Target: acyl-CoA dehydrogenase from Burkholderiales, possibly a single domain.

Target sequence: MPHKRFTTLEQDQLEWISRFADRLRLEQPAFADENRSHEANEIARSLWEQPDWRVLDPHAAAERWIEQQAAH

Starting binder: SREEFERAMRFFATAYDFILGAERAARENGSSSGASKEELEAILKEMLKTYNFFRKNGVKSKALLRRFGRLMRNAEKLIAAA

Co-folded model of the target and the binder:
């Protein structure tokens, strides 16, 4: 019943990555491709290591990332 | 104010990084964190002020409040172990 071995921060990280990647695949069809699907997770993991990205709502972070890629 | 919200988010980023580092150090050493109990208590005190600021100023993001609350809980666990 007790869950002493899980840190709440590890769960927070996993949830953040999942939500970021879900939104990225939803809005960028190339990432929904089976062969490229895990690339969204890799981007999320990299961004999560950066404090200023980590505290953002993951869906908002995905939209910001997309916006930055589209900027000229 | 907008400046106050931005300051709160910057603190959130700093606090998260600090607590995450302390937790990682504690797990690697198998005992107390790399931060002193006094440092953790000081950070937690400021986190409570920041949490109250978010609540009072109409922040309705359940995710923001939940995630900040999780961080505060983790800080409390580290203090208890110190």

All structures and binding effects here are computed predictions, not experimental findings.

## Round 1

R27L/R67E/N74D replaced three polar binder residues. Arg27 had paired with target Glu10, Arg67 with target Asp12 and the backbone of Arg54 and Leu56, and Asn74 had hydrogen-bonded to target Thr8. Predicted affinity fell sharply, and the starting design remained the incumbent. No reliable pose emerged. Two acids introduced near target Asp12, along with the lost salt bridges, were a plausible cause.

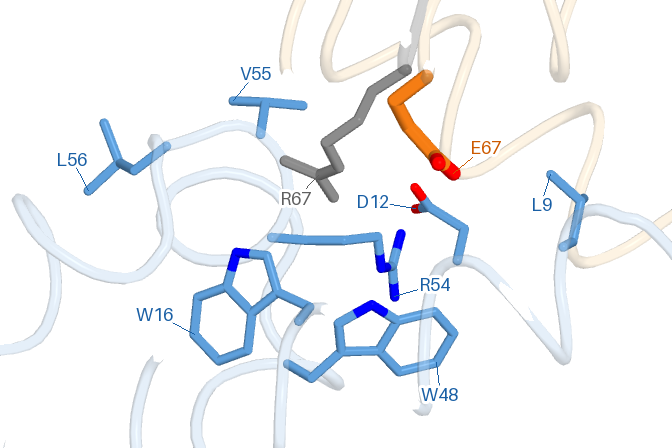
R67E is overlaid on the earlier pose near target Asp12, Arg54 and Leu56, with the old side chain gray, the new one orange and target residues blue. Each close-up shows one of several predicted models, with close polar atoms joined by dashes; a bond that most other predictions lack is treated as absent in the text.

## Round 2

In F12Y/D17S/E23Y, binder Phe12 had rested on target Val55, Asp17 had paired with target Arg54, and Glu23 had grazed target Thr7 and Leu9. The set was predicted to underperform the incumbent badly and was dropped. The model could not place it confidently. Serine could not preserve the salt bridge, though either tyrosine might also have interfered.

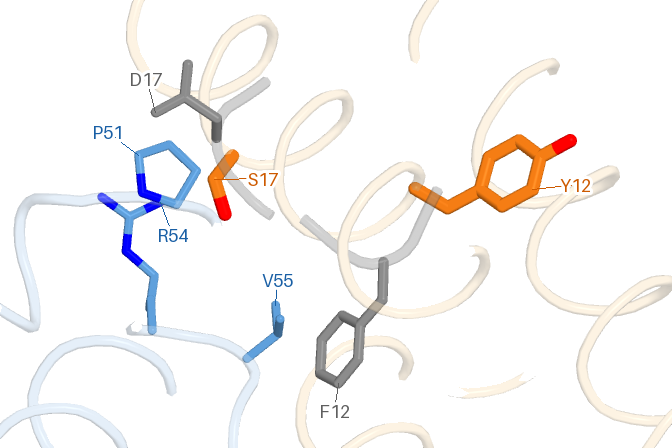
D17S and F12Y are overlaid on the earlier pose beside target Pro51, Arg54 and Val55.

## Round 3

R27N/R70K/L71W altered the binder's salt bridges from Arg27 to target Glu10 and from Arg70 to target Asp12 and Glu15, plus Leu71's contact with target Leu9. I'd call it a heavy loser for predicted binding, and it was discarded. Its placement was uncertain. Lysine kept the charge, so the missing Glu10 pairing or tryptophan's bulk against target Leu9 seemed likelier explanations.

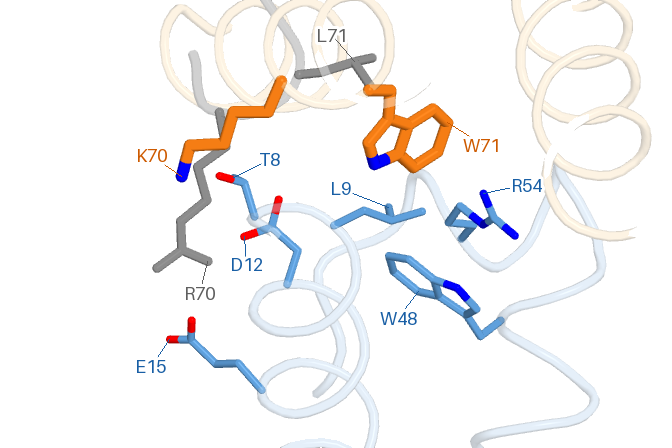
R70K and L71W are shown with target Leu9, Asp12 and Glu15.

## Round 4

A13L/L20Y/A63M enlarged three binder side chains. Ala13 had sat against target Pro51 and Val55, Leu20 against target Leu9 and Trp48, and Ala63 at the edge of target Asp57. With these in place, modelled binding was much weaker, and the incumbent stayed. No dependable complex formed, perhaps because the larger groups held the helices off the target.

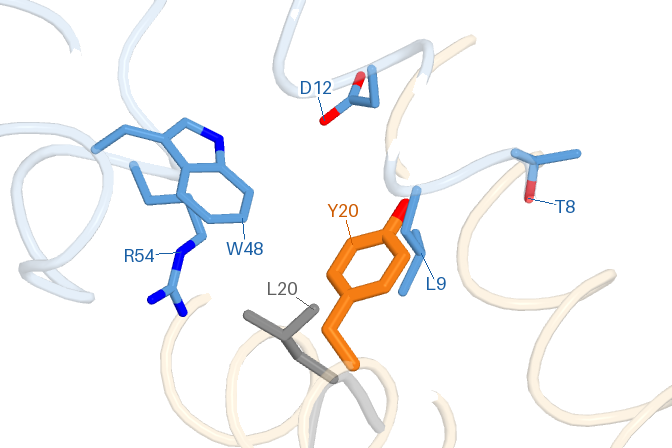
L20Y is overlaid on the earlier pose near target Leu9 and Trp48.

## Round 5

A13V/Y16D/R70E changed binder Ala13, beside target Pro51 and Val55, and Arg70, paired with target Asp12 and Glu15. It also replaced Tyr16, which lay against target Leu9, Trp48 and Arg54 and hydrogen-bonded to Asp12. Computed affinity dropped steeply, so nothing was kept. The pose was unresolved. Exchanging an aromatic ring and a cation for two acids probably suited neither the hydrophobic patch nor its acidic rim.

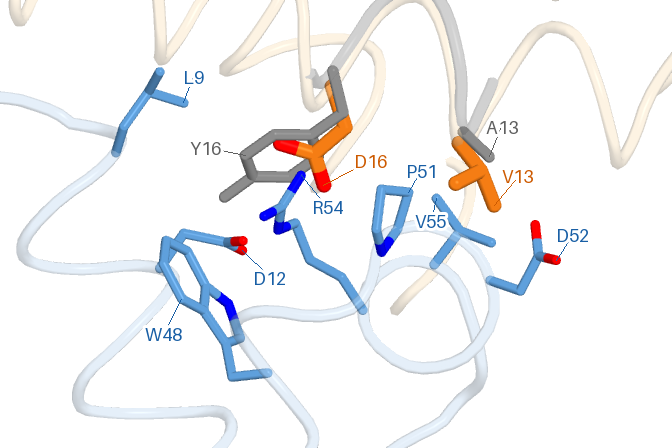
Y16D and A13V are overlaid on the earlier pose among target Leu9, Asp12, Trp48 and Pro51.

## Round 6

F5M/Y16A/R27A replaced binder Phe5, which had no consistent target contact, Tyr16, on target Leu9 and Trp48, and Arg27, paired with target Glu10. The set stood far below the incumbent in predicted binding and was rejected. No trustworthy pose was found. Removing the tyrosine ring likely stripped away central packing, although that replacement was not isolated.

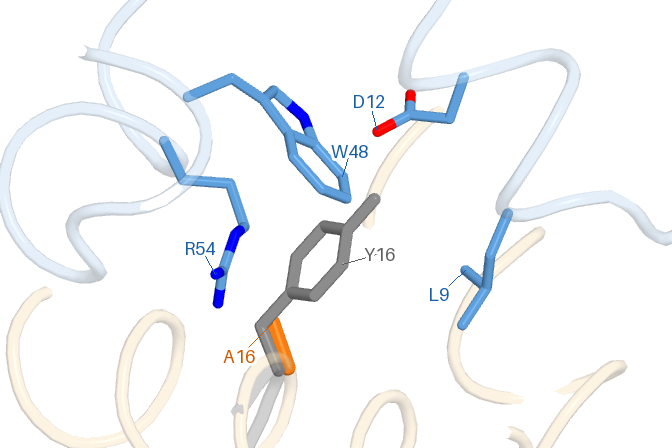
Y16A is overlaid on the earlier pose with target Leu9, Asp12, Trp48 and Arg54.

## Round 7

In E23L/R24L/A63R, binder Arg24 had formed a salt bridge with target Glu49. Glu23 had only brushed target Thr7 and Leu9, and Ala63 target Asp57. I'd count this a large predicted loss, leaving the incumbent unchanged. The model settled on no clear arrangement. The leucines removed polar groups from beside a polar surface, and arginine may have been too large at binder position 63.

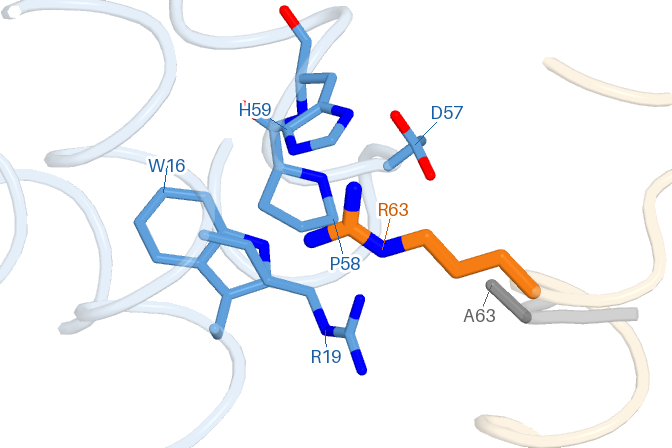
A63R is overlaid on the earlier pose near target Trp16, Arg19 and Asp57.

## Round 8

F12Y/A63S/M72I added hydroxyls at binder Phe12, on target Val55, and Ala63, just reaching target Asp57. Binder Met72 had no stable target contact. With all three, predicted binding was stronger, and the variant became the incumbent.

The pose shifted. Binder Tyr12 lay against target Arg54 as well as Val55, Ser63 packed against target Asp57, and Ile72 stayed off the interface. Binder Met9 gained target Pro51 and Asp52, while Ala13 traded its Val55 contact for a backbone hydrogen bond to target Arg54. Binder Tyr16 lost its bond to target Asp12 and its packing with Arg54. The modest additions may have seated the binder better. F12Y had also appeared in round 2, suggesting that its companions caused that loss.

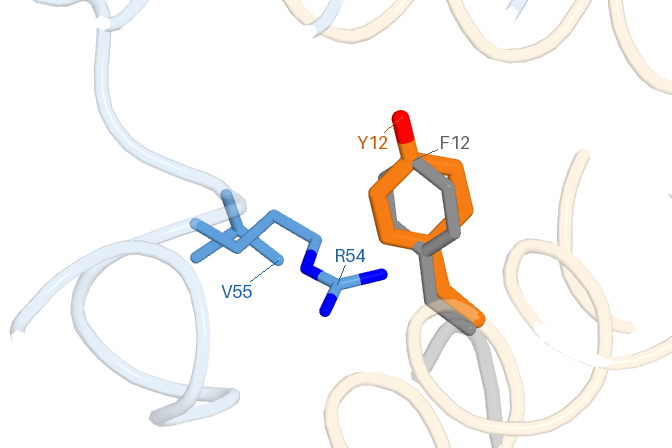
F12Y is shown beside target Arg54 and Val55, with the old binder overlaid on the new pose.

## Round 9

M9A/L20S/N74V replaced binder Met9, on target Pro51, Asp52 and Val55, Leu20, now on target Leu9 and Glu10, and Asn74, hydrogen-bonded to target Thr8. Predicted affinity increased over the incumbent, and all three were carried forward.

Binder Ala9 retained target Pro51 and Val55, Ser20 retained target Leu9, and Val74 covered target Thr8 and Leu9. Binder Glu23 gained hydrogen bonds to the side chain and backbone of target Thr8. Smaller side chains may have allowed a closer fit, outweighing the loss of binder Arg27's salt bridge and the approach of binder Glu6 to the like-charged target Asp52.

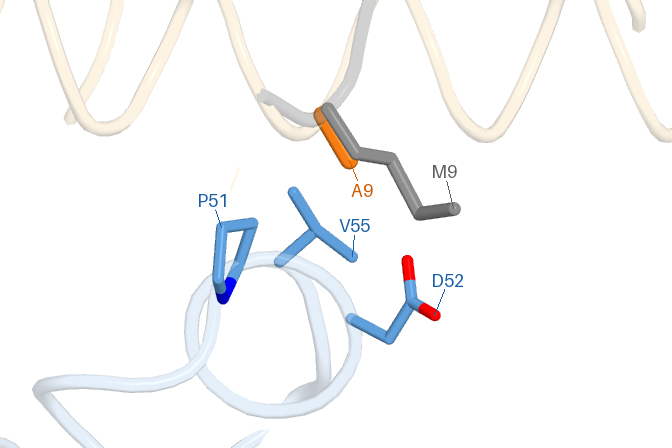
M9A is shown with target Pro51, Asp52 and Val55.

## Round 10

Of the binder residues in G21A/R27A/S32D, only Arg27 had engaged the target steadily, bonding to the Lys4 backbone and leaning on Thr7. The set roughly matched the incumbent in predicted binding and was not adopted. Ala27 scarcely reached target Thr7, Ala21 and Asp32 made no lasting contacts, and binder Arg67 lost its packing with target Asp12. Arg27 therefore looked dispensable in this pose, unless the other replacements compensated.

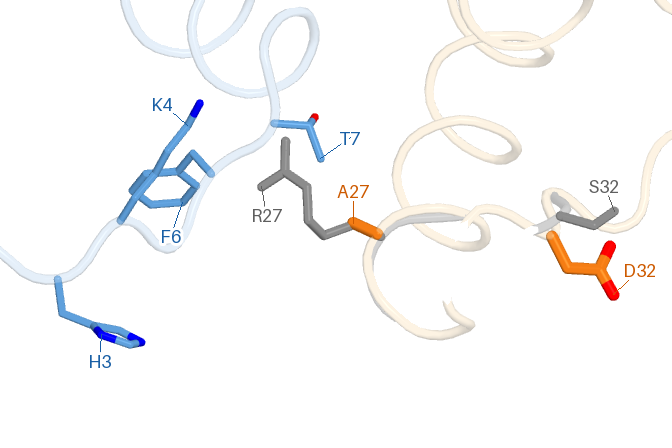
R27A and S32D are shown with target His3, Lys4, Phe6 and Thr7.

## Round 11

E6Q/I19V/L71I neutralized binder Glu6, near target Asp52, and altered Ile19 and Leu71, both on target Leu9. I'd call it a predicted loser, and it was set aside. Gln6 hardly touched target Asp52, Val19 and Ile71 still met target Leu9, and binder Tyr16 gained packing and a hydrogen bond with target Asp12. These contacts did not explain the decline, though a subtly poorer fit around Leu9 was possible.

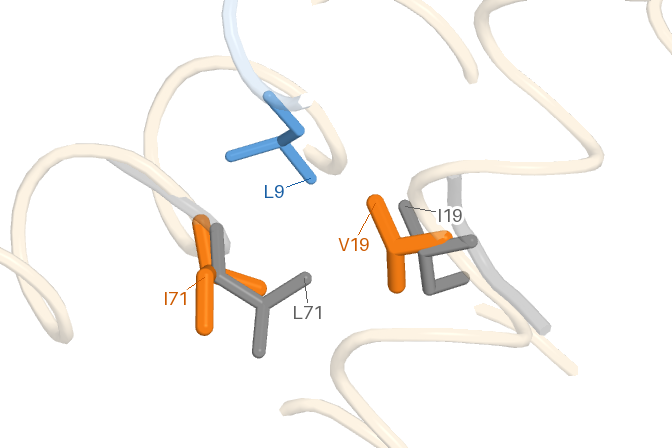
I19V and L71I are shown around target Leu9.

## Round 12

A13L/I19M/L71F changed binder Ala13, against target Pro51 and Arg54, and the Ile19 and Leu71 pair on target Leu9. With these replacements, expected binding was weaker, so the incumbent held.

Binder Leu13 spread onto target Glu49 and Gln50 but lost the backbone bond to Arg54. Met19 kept target Leu9, whereas Phe71 nearly left it. Binder Arg70 gained a salt bridge to target Glu15, and Ala9 lost target Val55. As in rounds 4 and 5, enlarging position 13 may have disturbed a close fit.

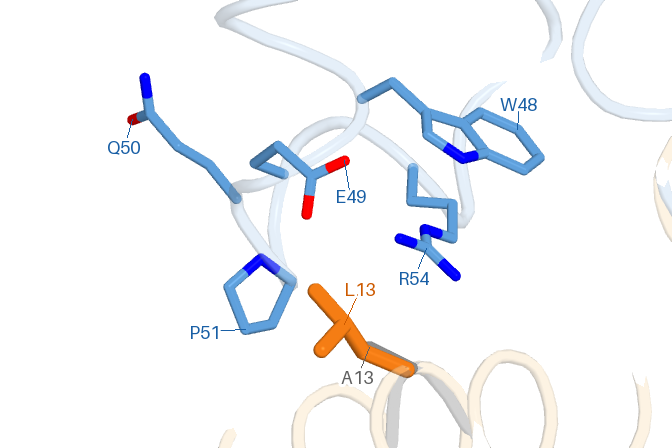
A13L is shown against target Glu49, Gln50, Pro51 and Arg54.

## Round 13

Y16F/E23Q/R67Y altered three binder residues that hydrogen-bonded to the target backbone: Tyr16 at Leu9 and Gln13, Glu23 at Thr8 and Leu9, and Arg67 at Arg54 and Leu56. Modelled affinity fell far below the incumbent's, and the variant was dropped. No credible pose remained. Losing a hydroxyl, a carboxylate and a guanidinium together probably removed the anchors that positioned the binder.

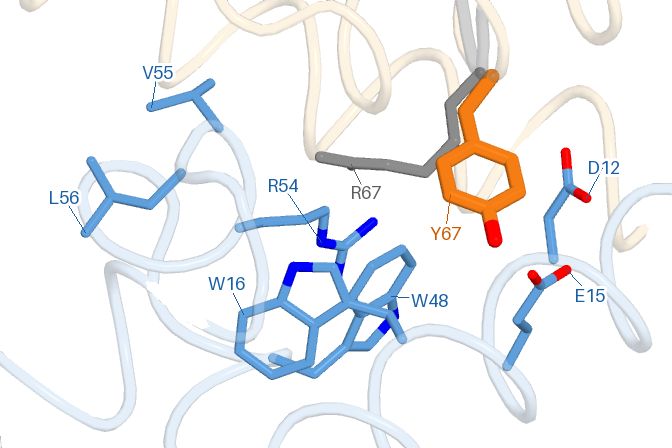
R67Y is overlaid on the earlier pose near target Asp12, Arg54 and Leu56.

## Round 14

Y12F/A13I/S63F replaced binder Tyr12, on target Arg54 and Val55, Ala13, on target Pro51 and Arg54, and Ser63, on target Asp57. The set trailed the incumbent widely in predicted binding and was not kept.

Phe12 retained only target Val55, Ile13 lost the backbone bond to target Arg54, and Phe63 reached target Glu15, Arg19 and Pro58 instead of Asp57. Binder Arg67 gained a salt bridge to target Asp12 but released the Leu56 backbone, and binder Tyr16 exchanged target Gln13 for Asp12. Added bulk apparently displaced the backbone anchors.

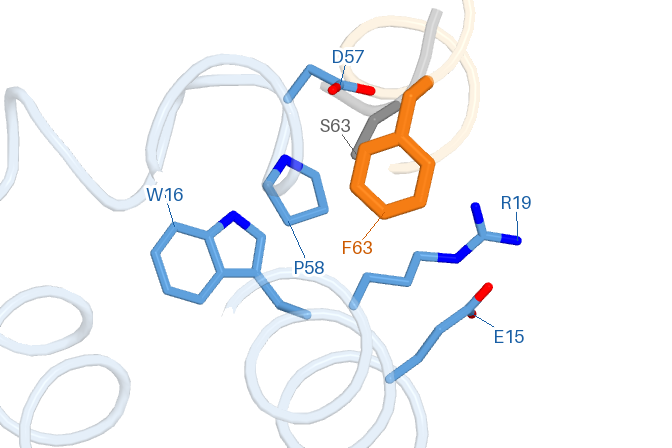
S63F is shown among target Glu15, Arg19, Asp57 and Pro58.

## Round 15

E23F/R27Q/V74L changed binder Glu23, hydrogen-bonded along target Thr7 to Leu9, Arg27, on target Lys4 and Thr7, and Val74, on target Thr8 and Leu9. I'd rate it a major predicted loss, and the incumbent stood.

Phe23 merely rested on target Thr7, Gln27 skimmed it, and Leu74 kept only target Leu9. Binder Tyr16, Ile19 and Ser63 also lost contacts. Since round 10 had tolerated losing Arg27, the vanished Glu23 hydrogen bonds were the leading suspect.

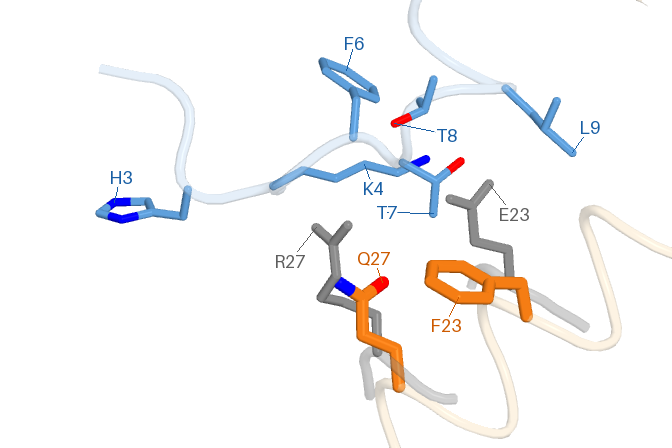
E23F and R27Q are shown with target Lys4, Thr7, Thr8 and Leu9.

## Round 16

Y16A/R27A/E46D replaced binder Tyr16, which packed against target Leu9 and Trp48 and bonded to the Leu9 and Gln13 backbone, Arg27, on target Lys4 and Thr7, and Glu46, away from the interface. With them, computed binding was weaker, and none was retained.

Ala16 touched only target Leu9, while Ala27 and Asp46 had no persistent partners. Binder Ala13 lost target Arg54 and Ala9 lost target Val55, despite new hydrogen bonds from binder Ser20 and Ser61. The missing tyrosine was the likeliest cause, consistent with every other replacement there.

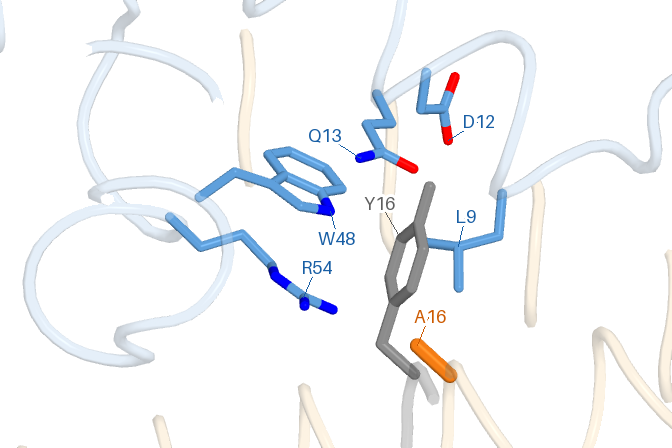
Y16A is shown with target Leu9, Gln13 and Trp48.

## What the predictions favor

The best design came from round 9 and carried M9A/F12Y/L20S/A63S/M72I/N74V. Its interface was modelled confidently, and its predicted binding was far better than the starting design's.

Final binder: SREEFERAARFYATAYDFISGAERAARENGSSSGASKEELEAILKEMLKTYNFFRKNGVKSKSLLRRFGRLIRVAEKLIAAA

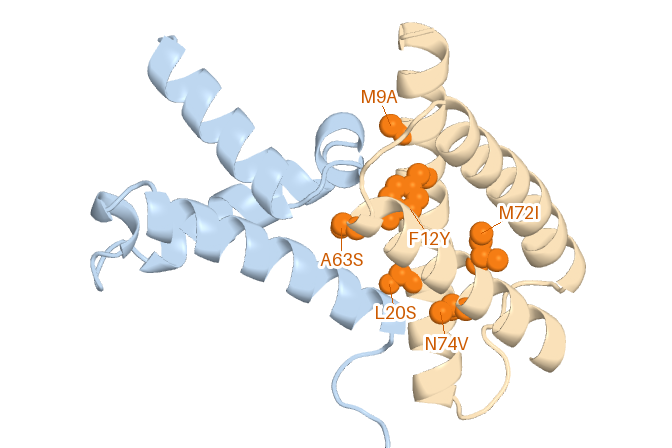
The final complex shows the target in pale blue, the binder in pale orange and side chains changed from the start as orange spheres.

Because replacements always came in threes, the preferences at single positions were inferences. The predictions favored a closely fitted hydrophobic patch around target Leu9, built from binder Tyr16, Ile19, Leu71 and Val74, with a small serine at position 20. On target Pro51, Arg54 and Val55, they favored binder Tyr12 flanked by alanines at 9 and 13, with Leu64 on Val55 and Asp17 pairing with Arg54.

Polar anchors appeared to hold this packing in place. Binder Tyr16 bonded to the target's Leu9 and Gln13 backbone, Glu23 to its Thr7 to Leu9 stretch, and Arg67 to its Arg54 and Leu56 backbone. Binder Arg70 and Arg24 supplied positive charge for target Asp12 and Glu10, respectively, and the small Ser63 fitted beside target Asp57. Binder Arg27 seemed optional.

The predictions argued against enlarging binder position 13, putting bulky groups at 63 or aromatics at 71, placing acids at 67 or 70, and replacing Tyr16 or Glu23.